Researcher: A threonine ends the chain of our target, an HPr domain-containing protein from Oscillospiraceae, and forms part of the site facing this nanobody.

Target: MRKEDIPKGIITNMIKAYIRINDLNDIKTLHEAALSCKYDLVVQSVTKILNPKSLMGIFGLGTKKTVSLVAKYDDKRDFLEKFGDLIST

Starting binder: QVQLVESGGGLVQPGGSLRLSCVASGFTFSPNTVYFAGWFRQAPGKEREGLSRIILNYTDRTSYSDSVKGRFTISRDNAKNTVYLQMNSLKPEDTAVYYCARIEIDLETAPPYTYWGQGTQVTVSS

This is the structural model for those sequences.
């Protein structure tokens, strides 16, 4: 499905980026940044969907992996200020 | 077409300082893309090591590896399309070829794409 075929409001309200989780410090960083965030967040692995605002949820994530972080609000500046250190490059 | 050019390398004594520059040209803007610049180095017989990175648009957040934190500072001048690495308190173990990189990430599809410069030699010797 091409971007032009999707209603504009659906596409413009989300950000998706890959983040790298190497150790428990990165899990702590993700959780603390997520708690400061006023919009909804989802962490996606291949088969799991987790809430990074839930500490119990993100302990199930594990380490030494790259996962998706999805923000359900399009504020790129705020997203990058909070999660920029975790973005996988 | 696109190009990254490092400069500022050379020979310096232990405890000295150098400032590297990386000038970008030929790159275009995409409205949903975040741009990072990064500095890497590779010493003979060792794997390439990431040192620092900075976001070029939306914000200017920086990060550093533990090996250089407190001694090296990344910065940018977007008007000049230039990224800098200020290296202070240099040690012989900092001797390496230093590379700048530009990383582009489309925030809808997510995979990063990386452009590399040619490298500049830094030698720290007593």
């Amino acid at each position: 499905m091409r971007k032009e075929d999707i209603p504009k409001g659906i596409i413009t309200n989300m950000i998706k980026a890959y983040i790298r989780i190497n150790d428990l410090n990165d899990i702590k960083t993700l959780h603390e940044a997520a708690l400061s965030c006023k919009y909804d967040l989802v962490v996606q692995s291949v088969t799991k969907i987790l809430n990074p605002k839930s500490l119990m949820g993100i302990f199930g994530l594990g380490t030494k992996k790259t996962v998706s972080l999805v923000a359900k609000y399009d504020d790129k500046r705020d997203f990058l200020e909070k999660f920029g250190d975790l973005i996988s490059t | 077409q696109v190009q990254l050019v490092e400069s500022g390398g050379g020979l310096v004594q232990p405890g000295g300082s150098l400032r590297l520059s990386c000038v970008a040209s030929g790159f275009t803007f995409s409205p949903n893309t975040v741009y990072f610049a990064g500095w890497f180095r590779q010493a003979p017989g060792k794997e390439r090591e990431g040192l620092s990175r900075i976001i070029l648009n939306y914000t200017d957040r920086t990060s550093y590896s533990d090996s250089v934190k407190g001694r090296f500072t990344i910065s940018r001048d977007n008007a000049k399309n230039t990224v800098y690495l200020q290296m202070n308190s240099l040690k012989p173990e900092d001797t390496a070829v230093y590379y700048c990189a530009r990383i582009e990430i489309d925030l809808e599809t997510a995979p990063p794409y990386t452009y590399w410069g040619q490298g500049t030699q830094v030698t720290v010797s007593s």

Modeller: That is target Thr89. The site also includes helical residues from Lys76 to Leu86 and a strand from Ile15 to Tyr18. All structures and binding verdicts here come from computation, not experiment. Numbering is sequential along each chain, without an antibody scheme.

Researcher: In the binder's CDR3, Ala110 rests against target Ala17 and Tyr18. What does A110G do?

Modeller: Predicted binding is essentially unchanged, so the start remains the working design. Glycine only grazes Tyr18, suggesting the methyl group contributes little.

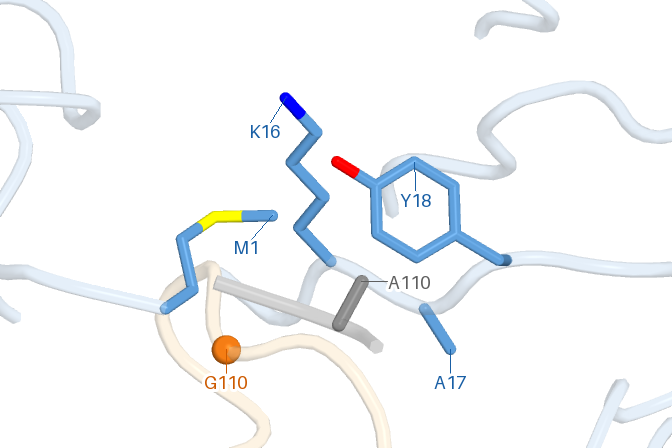
A110G near target Met1, Lys16, Ala17 and Tyr18, with the old side chain gray, the new orange and target residues blue. These views use one predicted model apiece and draw its polar contacts as dashes; the discussion ignores those that don't recur across predictions.

Researcher: And I103E, E108W and T109V together? Binder Ile103 meets target Thr89, while Glu108 and Thr109 brush the target's Lys16 and Tyr18, respectively.

Modeller: That variant scores far below the working design. It has no reliable pose, so contacts cannot explain the drop.

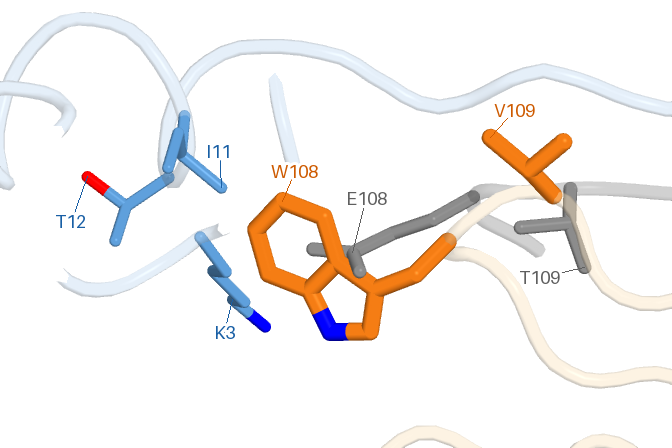
E108W and T109V laid onto the earlier pose, with target Lys3, Ile11 and Thr12.

Researcher: CDR2's Tyr58 lies against target Lys76 and Leu80, and its backbone hydrogen-bonds to Arg77. What about Y58A?

Modeller: Predicted binding is greatly reduced, and the binder's placement becomes uncertain. The ring probably supplies packing that alanine is too small to replace.

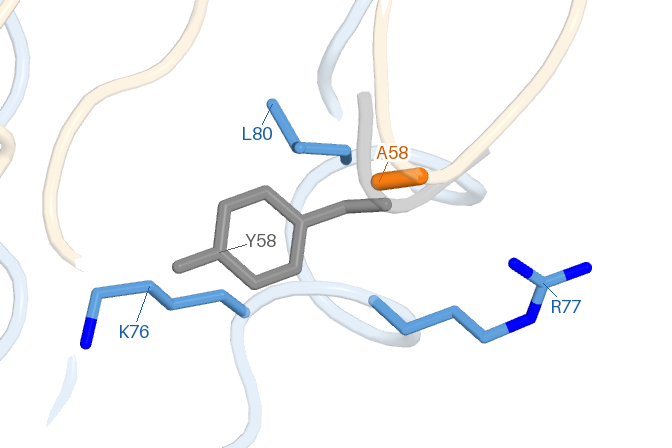
Y58A with target Lys76, Arg77 and Leu80.

Researcher: Take T59Y, T62H and L107D. In CDR2, Thr59 contacts target Leu80 and Glu81, and Thr62 skims target Asp85. CDR3's Leu107 touches target Ile15 and Lys76 and pairs backbones with Lys16.

Modeller: This scores far below the working design, with no dependable pose. Putting a charge where leucine packed could be costly, but the swaps aren't separated.

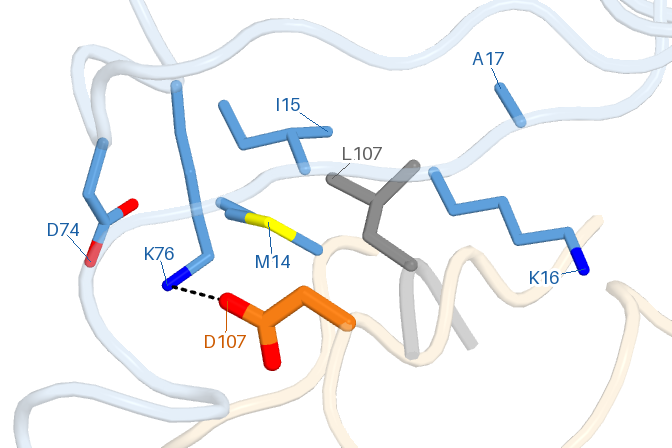
L107D with target Ile15, Lys16, Asp74 and Lys76.

Researcher: Binder Asp106 only brushes target Lys16. How does D106R fare?

Modeller: Predicted binding is reduced. Arginine finds no steady partner, binder Leu107 loses its backbone bond to target Lys16, and binder Ala110 leaves target Ala17. The swap may shift CDR3 along the strand.

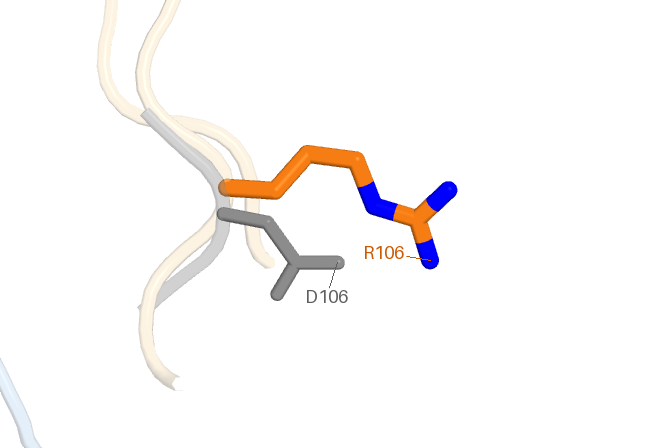
D106R, with no target residue near enough to draw.

Researcher: What about R61K with A110G? CDR2's Arg61 lies against target Glu81 and Asp85, bonding to the former's backbone and salt-bridging the latter. Binder Ala110 meets target Ala17 and Tyr18.

Modeller: The pair scores above the start and becomes the working design. Lysine keeps the packing and salt bridge without the backbone bond, while glycine has no lasting contact. Since A110G alone was neutral, lysine probably brings the gain, though the contacts don't show why.

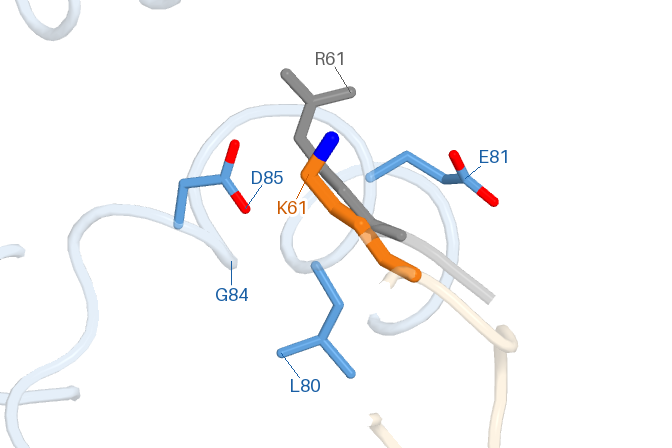
R61K with target Leu80, Glu81, Gly84 and Asp85.

Researcher: CDR3's Pro112 now just grazes target Ser88. What follows from P112E?

Modeller: Predicted binding is reduced. Glutamate reaches target Thr89, but binder Arg53 loses its bond to target Asp85's backbone. An acid may be unwelcome near the chain's terminal carboxylate.

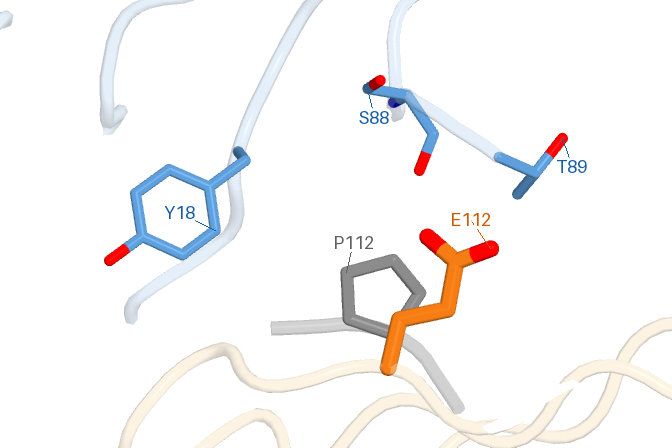
P112E with target Tyr18, Ser88 and Thr89.

Researcher: Binder Thr59 touches target Leu80 and Glu81, and now hydrogen-bonds to the latter. And T59V?

Modeller: Predicted binding is improved, and valine is carried forward. It contacts target Arg77, Leu80 and Glu81. A methyl in place of the hydroxyl probably suits the leucine and its neighbours' hydrocarbon stems, even though binder Ile55 and Lys61 lose packing against target Leu80 and Asp85, respectively.

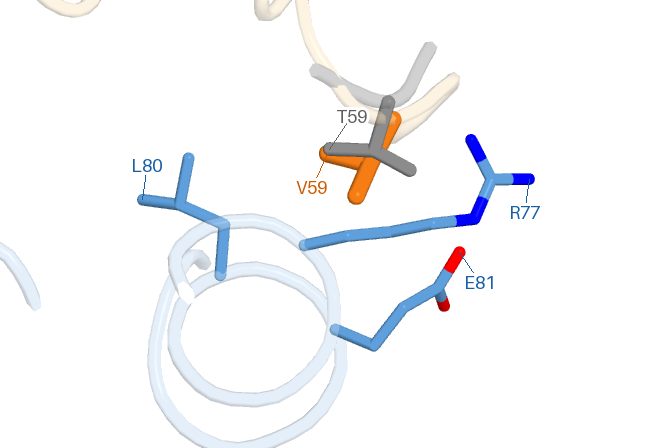
T59V with target Arg77, Leu80 and Glu81.

Researcher: Consider P31W, F36A and P112T. In CDR1, Pro31 skims target Lys76 and Phe36 covers target Ile87 and Thr89. Binder Pro112 now meets Thr89 too.

Modeller: The variant scores far below the working design and cannot be placed reliably. Losing the phenyl ring might leave a gap, but any of the swaps could contribute.

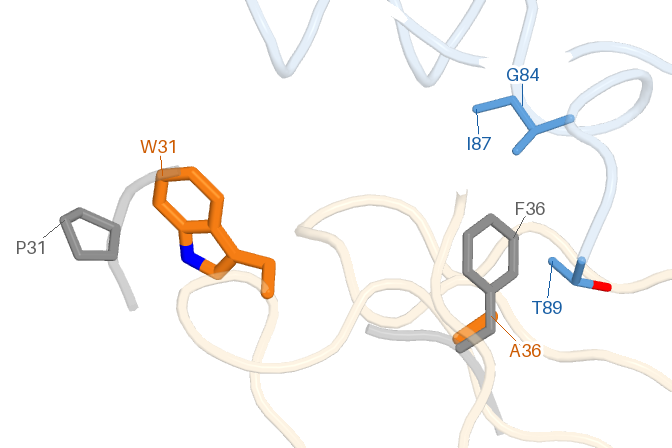
P31W and F36A laid onto the earlier pose, with target Gly84, Ile87 and Thr89.

Researcher: Binder Lys61 touches target Glu81, now bonds to its backbone, and salt-bridges Asp85. What does K61D do?

Modeller: Predicted binding is sharply reduced, with no trustworthy pose. Aspartate is probably repelled by those acidic residues.

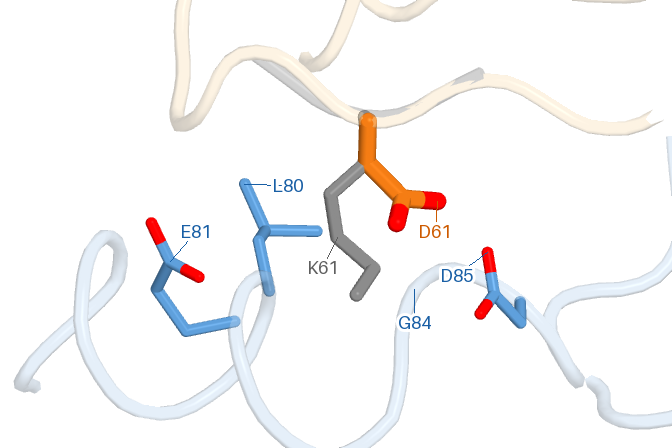
K61D laid onto the earlier pose, with target Glu81 and Asp85.

Researcher: And L107V, where the binder's leucine contacts target Ile15 and Lys76 and bonds to Lys16's backbone?

Modeller: It scores about level, so leucine stays. Valine keeps Ile15 and the backbone bond, which may be what matters most here. Its Lys76 contact goes, as do binder Asn32's bond to target Lys76 and binder Lys61's packing against target Glu81.

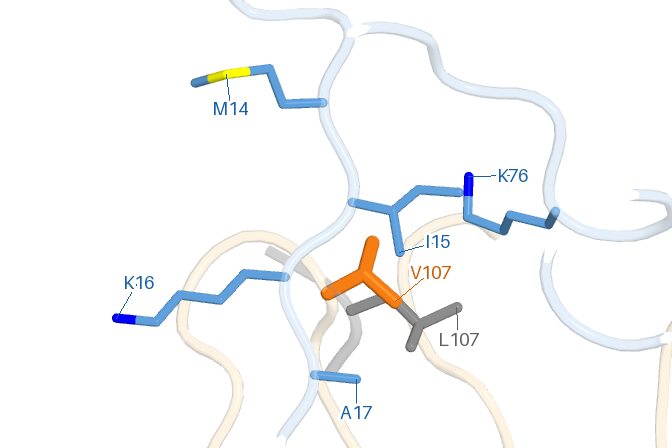
L107V with target Ile15, Lys16 and Lys76.

Researcher: What if that same leucine changes along with binder Pro112, which rests on target Thr89, as L107Y and P112Q?

Modeller: Predicted binding is greatly reduced. Tyrosine lies along target Ile15, Lys16 and Ala17 without the backbone bond, and glutamine only skims Ser88 and Thr89. Binder Arg53 gains packing against target Thr89 but loses its Asp85 bond, and binder Pro111 leaves target Tyr18. The bulky ring may disrupt backbone pairing, though neither swap is isolated.

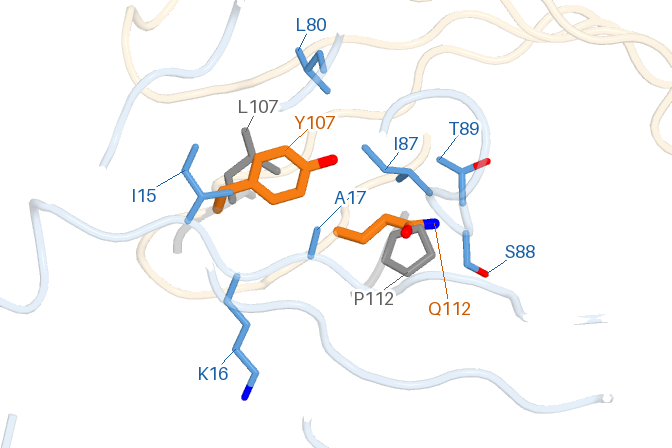
L107Y and P112Q with target Ile15, Lys16, Ala17, Ser88 and Thr89.

Researcher: How about R53K with Y58F? CDR2's Arg53 hydrogen-bonds to target Thr89 and the backbones of Gly84, Asp85 and Ile87. Binder Tyr58 meets target Lys76, Arg77 and Leu80.

Modeller: This scores below the working design. Phenylalanine keeps tyrosine's contacts, whereas lysine merely leans on Thr89. Losing arginine's branched set of hydrogen-bond donors is a plausible cause, but the pair cannot prove it.

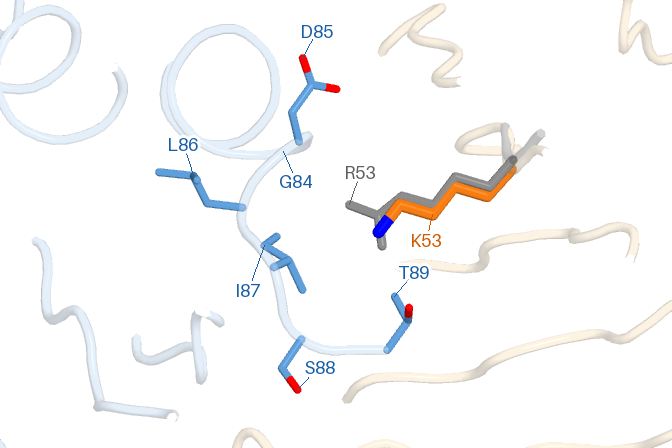
R53K with target Gly84, Asp85, Ile87 and Thr89.

Researcher: And K61Y, replacing the binder lysine that engages target Glu81 and Asp85?

Modeller: It scores far below the working design. Tyrosine touches target Gly84 and Asp85, bonding to both backbones and to Asp85's side chain, but the salt bridge is gone. Alongside arginine, lysine and aspartate, this suggests the position needs positive charge.

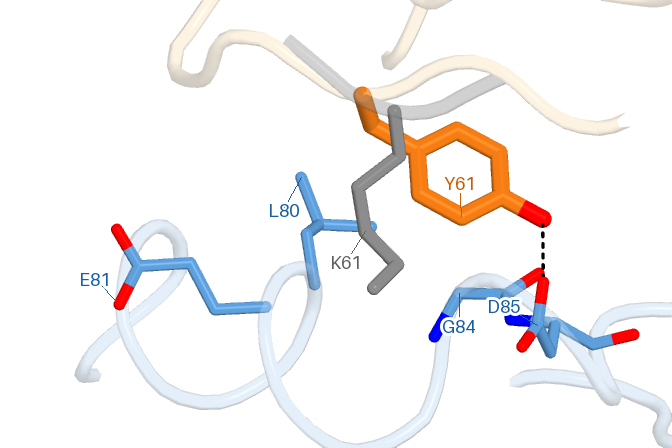
K61Y with target Glu81, Gly84 and Asp85.

Researcher: Take D106N, P111E and P112K. In CDR3, Asp106 grazes target Lys16, Pro111 rests on target Tyr18, and Pro112 on target Thr89.

Modeller: Predicted binding is improved, and all three enter the working design. Asparagine still grazes Lys16, glutamate has no stable contact, and lysine lies against Thr89 and bonds to its backbone. That bond might help, but the credit belongs to the set.

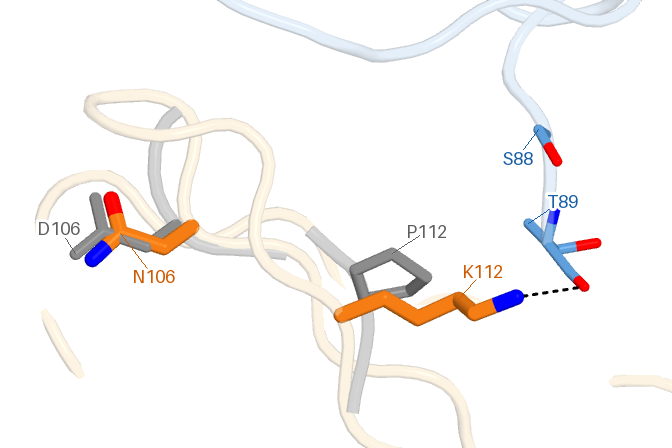
P112K and D106N with target Ser88 and Thr89.

Researcher: What does K112Q do to that lysine's hold on target Thr89?

Modeller: Predicted binding is about unchanged, and lysine stays. Glutamine keeps the packing without the bond, so neither that bond nor the positive charge appears essential.

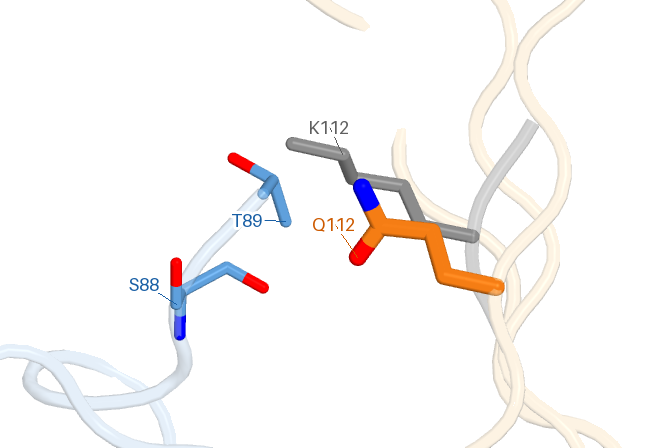
K112Q with target Ser88 and Thr89.

Researcher: And N32D with I103L? CDR1's Asn32 touches and hydrogen-bonds to target Lys76, while binder Ile103 meets target Thr89.

Modeller: The pair scores below the working design. Aspartate forms a salt bridge with Lys76, and leucine still touches Thr89. The contacts don't clearly explain the decline.

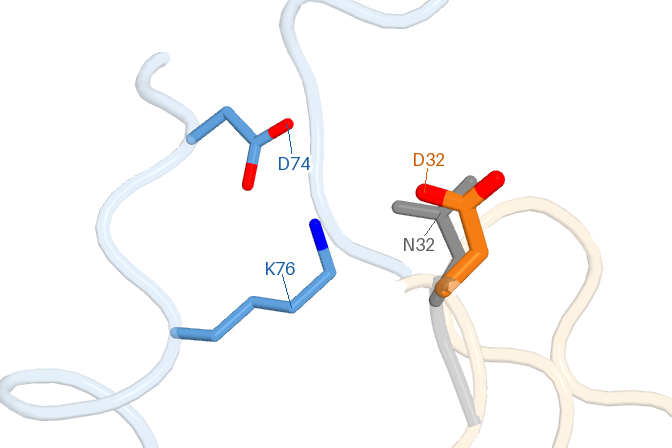
N32D with target Asp74 and Lys76.

Researcher: What about F36W and T109Y? Binder Phe36 covers target Ile87 and Thr89, and binder Thr109 brushes target Lys16 and Tyr18.

Modeller: Predicted binding is reduced. Both replacements keep the same partners, so extra bulk is only a possible explanation.

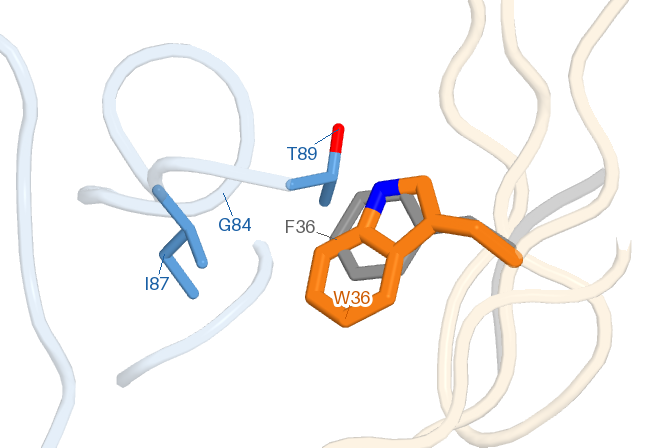
F36W with target Gly84, Ile87 and Thr89.

Researcher: Which design comes out best overall?

Modeller: The one carrying T59V, R61K, D106N, A110G, P111E and P112K. It scores far above the start, with a confidently predicted interface.

Final binder: QVQLVESGGGLVQPGGSLRLSCVASGFTFSPNTVYFAGWFRQAPGKEREGLSRIILNYVDKTSYSDSVKGRFTISRDNAKNTVYLQMNSLKPEDTAVYYCARIEINLETGEKYTYWGQGTQVTVSS

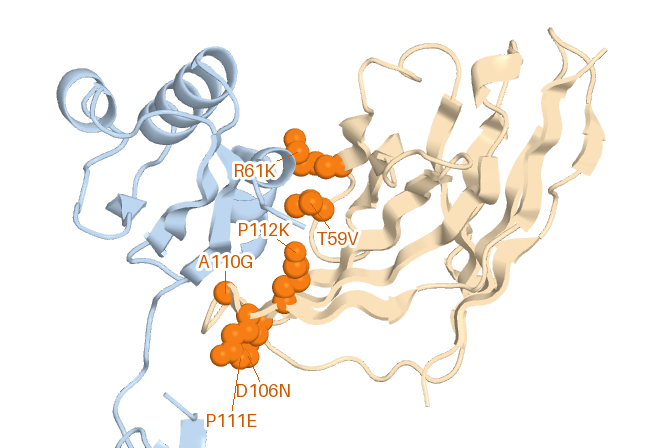
The final complex, with the target pale blue, the binder pale orange and side chains that differ from the start as orange spheres.

Researcher: So what does this target want from a binder?

Modeller: Along the helical face, the predictions favor an aromatic ring at binder position 58 and a small hydrophobic residue at 59, both against target Leu80. They favor a positive charge at 61, preferably lysine, beside target Glu81 and Asp85, and the best design retains binder Asn32 against target Lys76.

At the target's tail, they favor keeping binder Arg53 for backbone hydrogen bonds, with binder Phe36 and Ile103 around target Thr89 and lysine or glutamine at 112. At the strand, leucine or valine at binder 107 preserves backbone pairing with target Lys16.

They argue against acids at binder 61 or 112, tyrosine at 61, alanine at 58 and arginine at 106. Larger rings at 36 and 107 also look risky, although that evidence comes only from combined swaps.